# Fitting a nanobody to the helical face of a predicted transcriptional regulator

A leucine lies in the middle of a target helix, an oily side chain with charged neighbors on both sides. It belongs to a predicted transcriptional regulator from Eubacteriales, possibly one domain of that protein, and our binder is a nanobody. Every structure and binding outcome here is computed, not measured.

Target: MRVKGITAKEKAEQLLRQAEAGEYLLQLRSKKGVSLAQLGEKVGVSANYLSEIERGLKVPSDLLIRELAGYYGTDENIIFKKYGKTPLAAIEEVNDNPTLQKTLTEIRRNKKLTDDQKQELYDKVYELYQEFINKGV

Starting nanobody: QVQLVESGGGLVQAGGSLRLSCAASGSISSIKLMGWYRQAPGKERELVAAIVLRNGSTYYADSVKGRFTISRDNAKNTVYLQMNSLKPEDTAVYYCAARRSVDDPPYWGQGTQVTVSS

This is the structural model for those sequences.
């Protein structure tokens, strides 16, 4: 079943995004100076699959993105952003924290809040986080 | 900057075929996506087909899938739209578009009229 809200424009943009991300990964491998075969041995996938990823023909799994970022010594969130994907760390935080999951779900379902009010709430949550770390540092 | 010149439009009977061409010139080395949009009278401009130049990946709108084929000739910096089994509802001005990145607005051609008579 196709996810609702994906327009023709959004699909074309996703193909372009995937091509740009693949090019970025190719540049990282070129800087590292390793072959596709050497990379494949390090991250546990075939050289052909990595070639397809670098050419923008395939989207790597979230775990492969993390493995590649670890190998290249770069921030995995840069790669997730280039693919237009939610950072894996954010997904893990929600999955590991039932109170956070419940809170986000209740905010999403709250019909008394407009989208702008939900955004204001999330902005205030971030402000509280910044206040907390400034006091605790 | 980037110039896009469309050709190949015209009048054709339903069931017929046309081939549109879009030649790109200028600062084209950074163009990553090319495609075709169309706009019928009184309707919004809609994406018909697109091709990623680096890898050949294509997208087609559901209304044209199986009937239209986008292709490229990298040597001539040209993309084509082969339109088969044309229907009166395919009547529109067809615009070539090119993009450098997701973050940049597209470049547009002047458009070419396609008219499909019943």
């Amino acid at each position: 079943m196709r996810v609702k809200g994906i327009t023709a424009k959004e699909k074309a943009e996703q193909l372009l995004r995937q091509a740009e991300a693949g090019e970025y990964l190719l540049q990282l491998r070129s800087k590292k100076g390793v072959s596709l075969a050497q990379l494949g041995e390090k991250v546990g996938v075939s050289a052909n699959y990595l070639s397809e990823i670098e050419r923008g023909l395939k989207v790597p799994s979230d775990l492969l993105i993390r493995e590649l970022a670890g190998y290249y010594g770069t921030d995995e969130n840069i790669i997730f952003k280039k693919y237009g994907k939610t950072p894996l760390a954010a997904i893990e935080e929600v999955n590991d924290n039932p109170t956070l999951q419940k809170t986000l779900t209740e905010i999403r379902r709250n019909k008394k809040l407009t989208d702008d009010q939900k955004q204001e709430l999330y902005d205030k949550v971030y402000e509280l986080y910044q206040e907390f770390i400034n006091k605790g540092v | 900057q980037v110039q896009l010149v469309e050709s190949g439009g015209g009048l054709v009977q339903a069931g017929g075929s046309l081939r549109l061409s879009c030649a790109a010139s200028g600062s084209i080395s950074s163009i990553k996506l090319m495609g075709w949009y169309r706009q019928a009278p009184g309707k919004e401009r809609e994406l018909v087909a697109a091709i990623v130049l680096r890898n050949g990946s294509t997208y087609y709108a559901d209304s044209v899938k199986g009937r239209f084929t986008i292709s490229r000739d990298n040597a001539k910096n040209t993309v084509y739209l082969q339109m088969n089994s044309l229907k009166p509802e395919d009547t529109a001005v067809y615009y070539c578009a090119a993009r450098r990145s997701v973050d940049d607005p597209p470049y547009w051609g002047q458009g070419t009229q396609v008219t499909v008579s019943s």

Numbering runs sequentially along each chain, not by an antibody scheme. That leucine is target L16, which the binder's CDR1 and CDR3 loops both touch at the start, while CDR2 reaches from target A8 and L15 to the loop at G56 and L57. Each trial mutates the working design, the best so far, and is compared with it.

## Trial 1: R54->G and N55->G

Problem: What happens when two neighboring CDR2 residues become glycine?

Solution: The pair is predicted to be harmful. Binder R54 had hydrogen-bonded to the backbone of target A19 and E54 and rested against E23. Binder N55 had bonded to the backbone of target R55 and G56 and touched L57. The glycines keep almost none of this, and new packing elsewhere apparently cannot compensate.

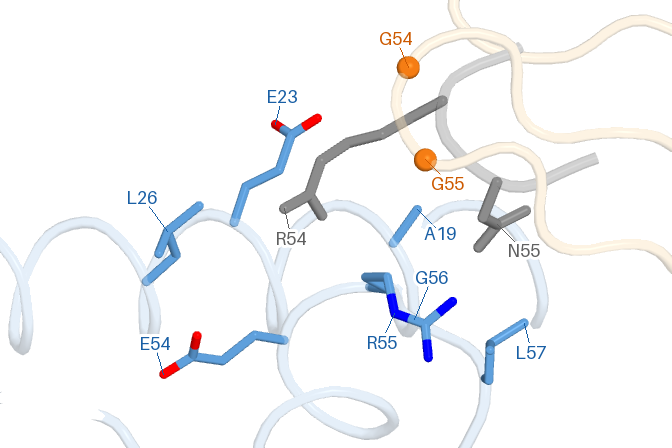
Binder R54->G and N55->G near target A19, E23 and E54 to L57, with old side chains gray, new ones orange and target residues blue. The close-ups each come from a single predicted structure, whose polar contacts are dashed; some don't hold up in repeat predictions, and the text doesn't count them.

## Trial 2: L33->Q, N55->L and V102->E

Problem: How does the binder fare with one mutation in each CDR?

Solution: The calculation strongly disfavors the set and finds no reliable binding arrangement. Binder L33 and V102 had both covered target L16, and their replacements are polar. Leucine at binder 55 also lacks asparagine's hydrogen-bonding amide. Any of these could be responsible.

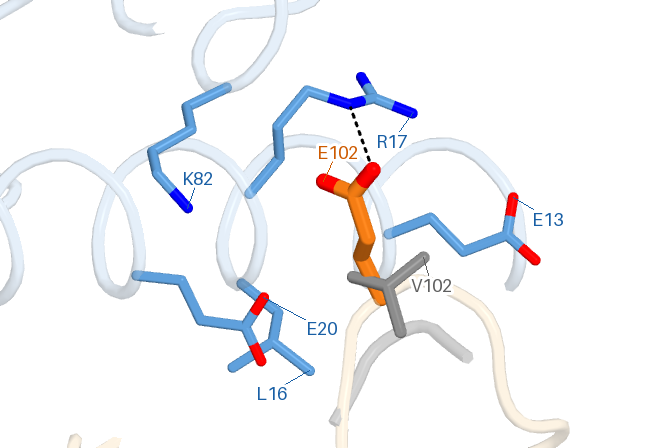
Binder V102->E near target E13, L16, R17 and E20.

## Trial 3: N55->V and V102->K

Problem: What about valine in CDR2 with lysine in CDR3?

Solution: Affinity is expected to fall sharply, and the model cannot place the binder with confidence. Valine's side chain cannot make binder N55's backbone bonds, while lysine brings positive charge to a position that lay against target L16 and R17.

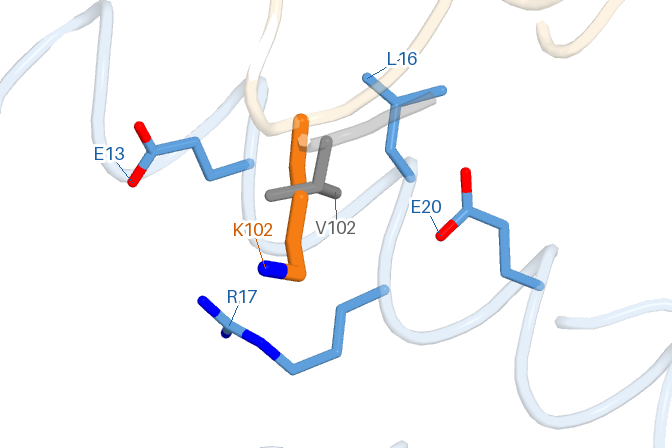
Binder V102->K near target E13, L16, R17 and E20.

## Trial 4: R54->F and S101->F

Problem: How does a phenylalanine in each of CDR2 and CDR3 affect the fit?

Solution: These mutations are predicted to be very harmful, leaving no dependable model of the complex. A phenyl ring cannot donate binder R54's hydrogen bonds. Binder S101 only grazed target L16 and E20, and a ring there may crowd the loop.

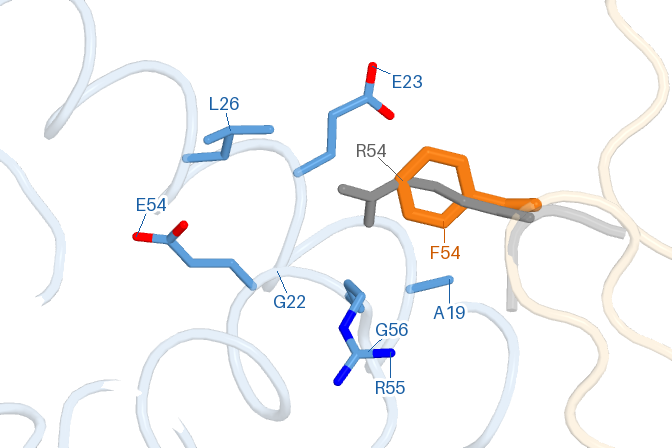
Binder R54->F near target A19, E23 and E54.

## Trial 5: L33->F and V52->I

Problem: What follows from enlarging hydrophobic residues in CDR1 and CDR2?

Solution: The calculation favors this pair, and both mutations enter the working design. Binder F33 keeps leucine's contact with target L16 and adds A12. Binder I52 extends from target L15 to L16 as well, while binder K32 shifts its packing from target L16 to E20. Fuller coverage of the nonpolar patch plausibly explains the gain, though neither mutation is tested alone.

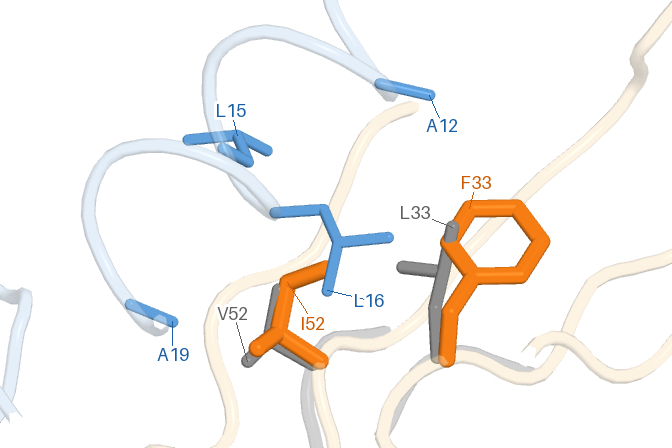
Binder V52->I and L33->F near target A12, L15, L16 and A19.

## Trial 6: R100->V, S101->G and D103->S

Problem: What does trimming three CDR3 side chains do?

Solution: It is expected to reduce affinity. Before and after, binder positions 100 and 101 only brush the target, and 103 makes no lasting contact. Elsewhere, binder R99 gains target L16, but binder K32 leaves target E20 and binder R54 loses its bond to target A19. The effect may be indirect, perhaps through loop shape.

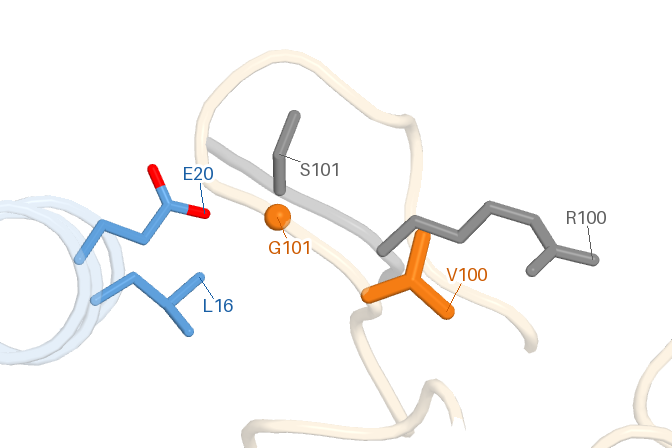
Binder S101->G and R100->V near target L16 and E20.

## Trial 7: I52->Y, Y59->L and S101->N

Problem: How do two CDR2 mutations combine with asparagine in CDR3?

Solution: The combination is heavily disfavored by the calculation, with no trustworthy placement. Binder I52 had fitted against target L15 and L16, where tyrosine may be too bulky. Binder Y59 had covered target A8 and K11, but its share of the loss is unknown, as is that of S101.

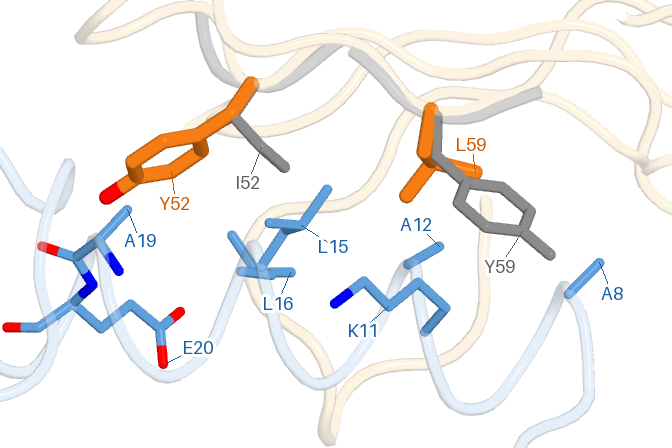
Binder I52->Y and Y59->L, overlaid on the working design's pose, near target A8, K11, L15 and L16.

## Trial 8: I52->R and R54->G

Problem: What if CDR2 carries its arginine two positions earlier?

Solution: A large drop in affinity is expected, and no convincing complex emerges. Binder R52 would bring a charge to target L15 and L16, which offer no counter-charge, while glycine gives up binder R54's bonds to the target backbone.

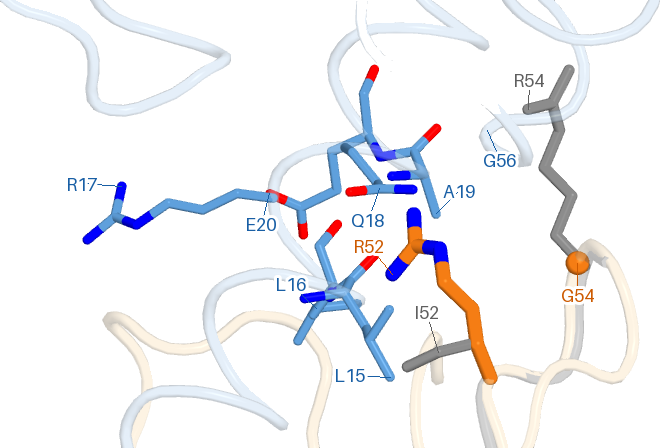
Binder R54->G and I52->R, overlaid on the working design's pose, near target L15, L16 and A19.

## Trial 9: F33->H, R100->Q and V102->F

Problem: What comes of histidine in CDR1 with glutamine and phenylalanine in CDR3?

Solution: The trio is predicted to be very harmful, and the binder's position becomes uncertain. Histidine is more polar than binder F33, which covered target A12 and L16. Phenylalanine may fit poorly where binder V102 nestled among target E13, L16 and R17. Binder R100 had scarcely any contact to lose.

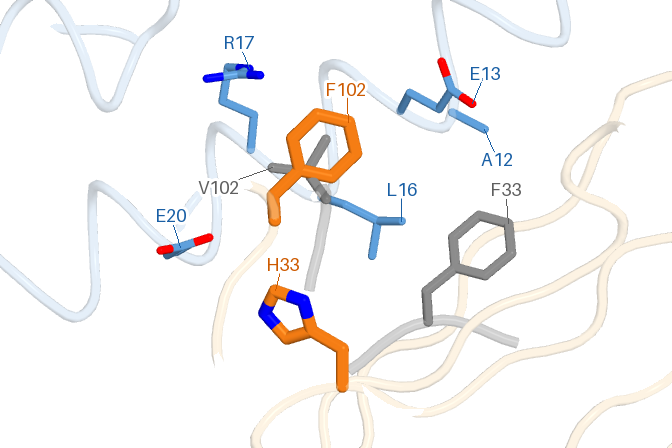
Binder V102->F and F33->H near target A12, E13, L16 and R17.

## Trial 10: I52->L and S101->Y

Problem: How does an isomer swap in CDR2 pair with tyrosine in CDR3?

Solution: The calculation strongly disfavors it and settles on no reliable arrangement. Leucine branches farther from the backbone than isoleucine, which might spoil the fit against target L15 and L16. Alternatively, a ring at binder 101 may be the trouble, as suspected in trial 4.

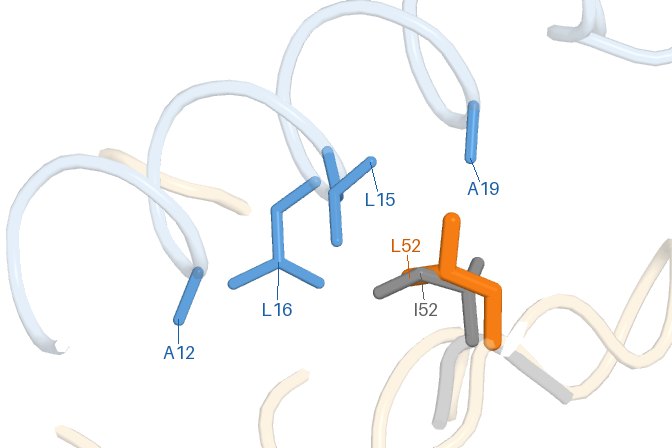
Binder I52->L near target A12, L15, L16 and A19.

## Trial 11: K32->R, T58->L and V102->H

Problem: What do arginine in CDR1, leucine in CDR2 and histidine in CDR3 do together?

Solution: They are expected to enhance affinity, and all three join the working design. Binder R32 keeps the salt bridge to target E23 and the contact with E20, and also reaches L16. Binder H102 retains valine's packing on target L16 and R17 and its backbone bond to E20, adding hydrogen bonds to R17 and E20. Its ring can both pack and bond, which seems to suit this mixed surface.

Binder 58 only skims target L15 with either side chain, and binder R54 loses its bond to target A19. No single mutation can claim the gain.

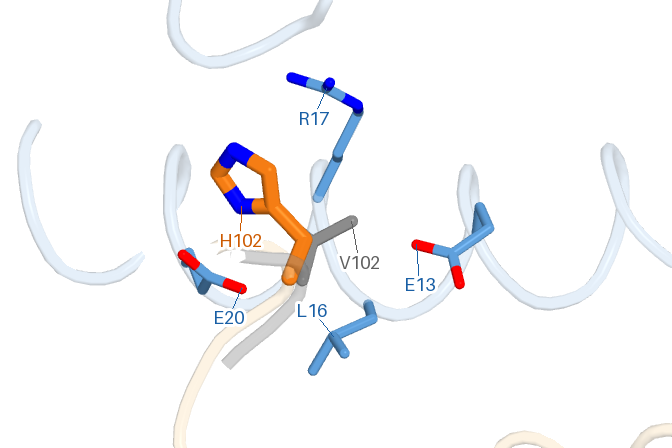
Binder V102->H near target E13, L16, R17 and E20.

## Trial 12: R54->N, R99->Y and S101->L

Problem: What is the effect of replacing two arginines and a serine across CDR2 and CDR3?

Solution: The predicted harm is large. Binder N54 bonds to target E23 instead of the E54 backbone. Binder Y99 touches target A12 and L16 but forfeits the salt bridge to E13, and binder L101 merely rests on target E20, to which serine had hydrogen-bonded. Binder R32 and I52 lose packing too. New nonpolar contacts appear to be a poor trade for these interactions.

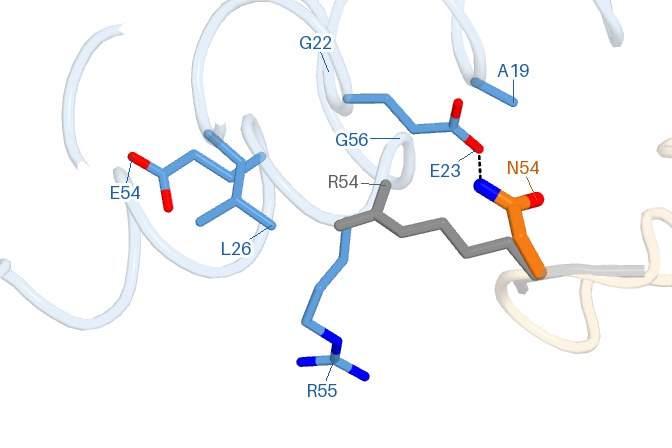
Binder R54->N near target A19, E23 and E54.

## Trial 13: F33->L and Y59->V

Problem: What happens when aromatic residues in CDR1 and CDR2 become aliphatic?

Solution: This pair is predicted to be helpful and is carried forward, restoring the original L33. Binder V59 touches target A8, K11 and A12, just as tyrosine did, and framework L47 of the binder gains target A8. Yet binder L33 now only grazes the target, and binder I52 loses target L16. A smaller residue at 59 may let the framework approach, but the contacts do not clearly explain the gain.

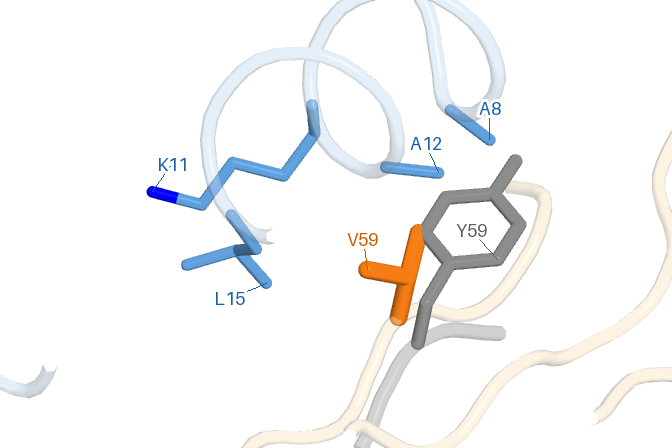
Binder Y59->V near target A8, K11, A12 and L15.

## Trial 14: R54->Y and N55->Y

Problem: How do adjacent tyrosines fare in CDR2?

Solution: They are expected to reduce affinity greatly. Binder Y54 makes no stable contact, and binder Y55 simply leans on target R55. The bonds to the backbone of target E54, R55 and G56 all disappear, suggesting that ring surface cannot replace well-placed polar groups here.

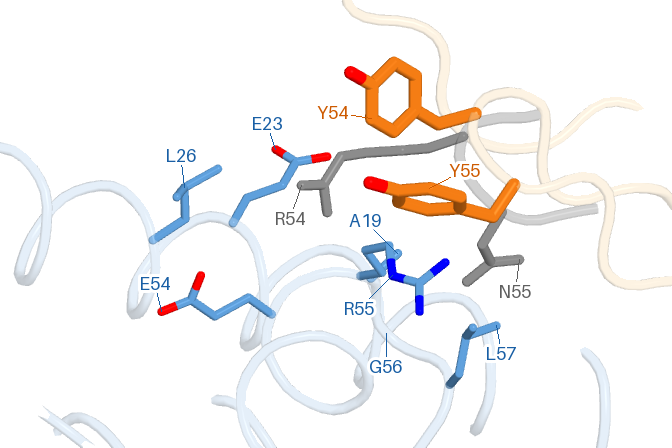
Binder N55->Y and R54->Y near target E23 and E54 to L57.

## Trial 15: I52->R, N55->G and S101->G

Problem: What results from arginine in CDR2 with a glycine in each of CDR2 and CDR3?

Solution: The calculation weighs heavily against them, yielding no credible complex. A charge replaces the nonpolar contact with target L15. The glycines also remove the side chains of binder N55, which bonded to the target backbone, and binder S101, which bonded to target E20.

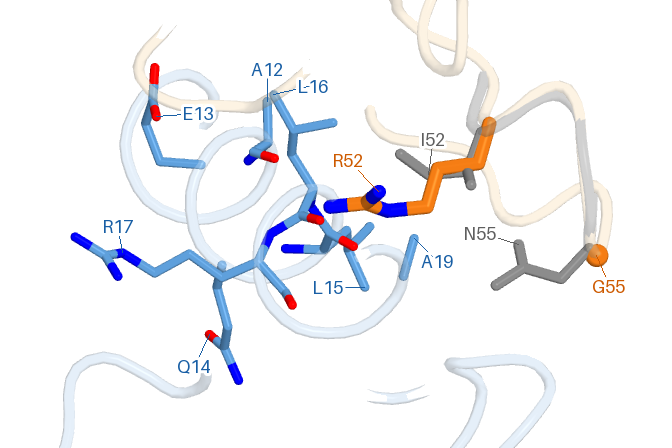
Binder N55->G and I52->R, overlaid on the working design's pose, near target A12, L15, L16 and A19.

## Trial 16: R32->K and N55->G

Problem: What about lysine in CDR1 with glycine in CDR2?

Solution: The mutations are predicted to be harmful. Binder K32 preserves the salt bridge to target E23 and still touches L16 and E20. Binder G55, however, loses the bonds to target R55 and G56, and binder R54 slips off target E23. Losing the asparagine is the likelier cause, though it is not isolated.

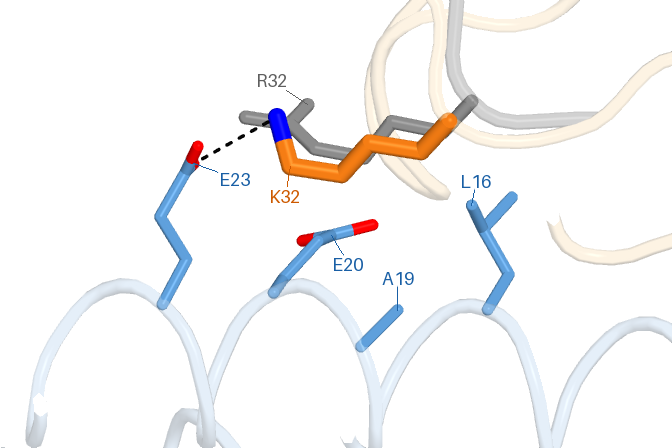
Binder R32->K near target L16, A19, E20 and E23.

## What this target wants from a binder

The best design comes from trial 13 and carries K32->R, V52->I, T58->L, Y59->V and V102->H. The calculation favors it by a wide margin over the start and models its interface confidently.

Final nanobody: QVQLVESGGGLVQAGGSLRLSCAASGSISSIRLMGWYRQAPGKERELVAAIILRNGSLVYADSVKGRFTISRDNAKNTVYLQMNSLKPEDTAVYYCAARRSHDDPPYWGQGTQVTVSS

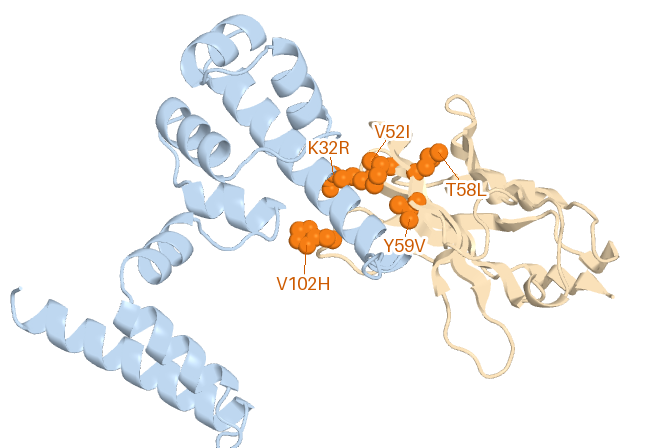
The whole final complex, with the target pale blue, the binder pale orange and side chains that differ from the start as orange spheres.

The predictions favor nonpolar side chains along the target's A8, A12, L15 and L16 patch: isoleucine at binder 52, valine at 59, leucine at framework 47, and leucine or phenylalanine at 33. Around that patch they favor matched polar partners. Binder R32 and R99 pair with target E23 and E13 while also covering L16. Binder S101 bonds to target E20, and binder H102 to both R17 and E20. Binder R54 and N55 hold the target backbone from E54 to G56.

Every variant replacing binder R54, N55 or S101 is disfavored. The predictions also argue against charge or a large ring at binder 52, polar residues at 33, and glutamate, lysine or phenylalanine at 102. Since all these mutations are tested in combination, each individual preference remains an inference.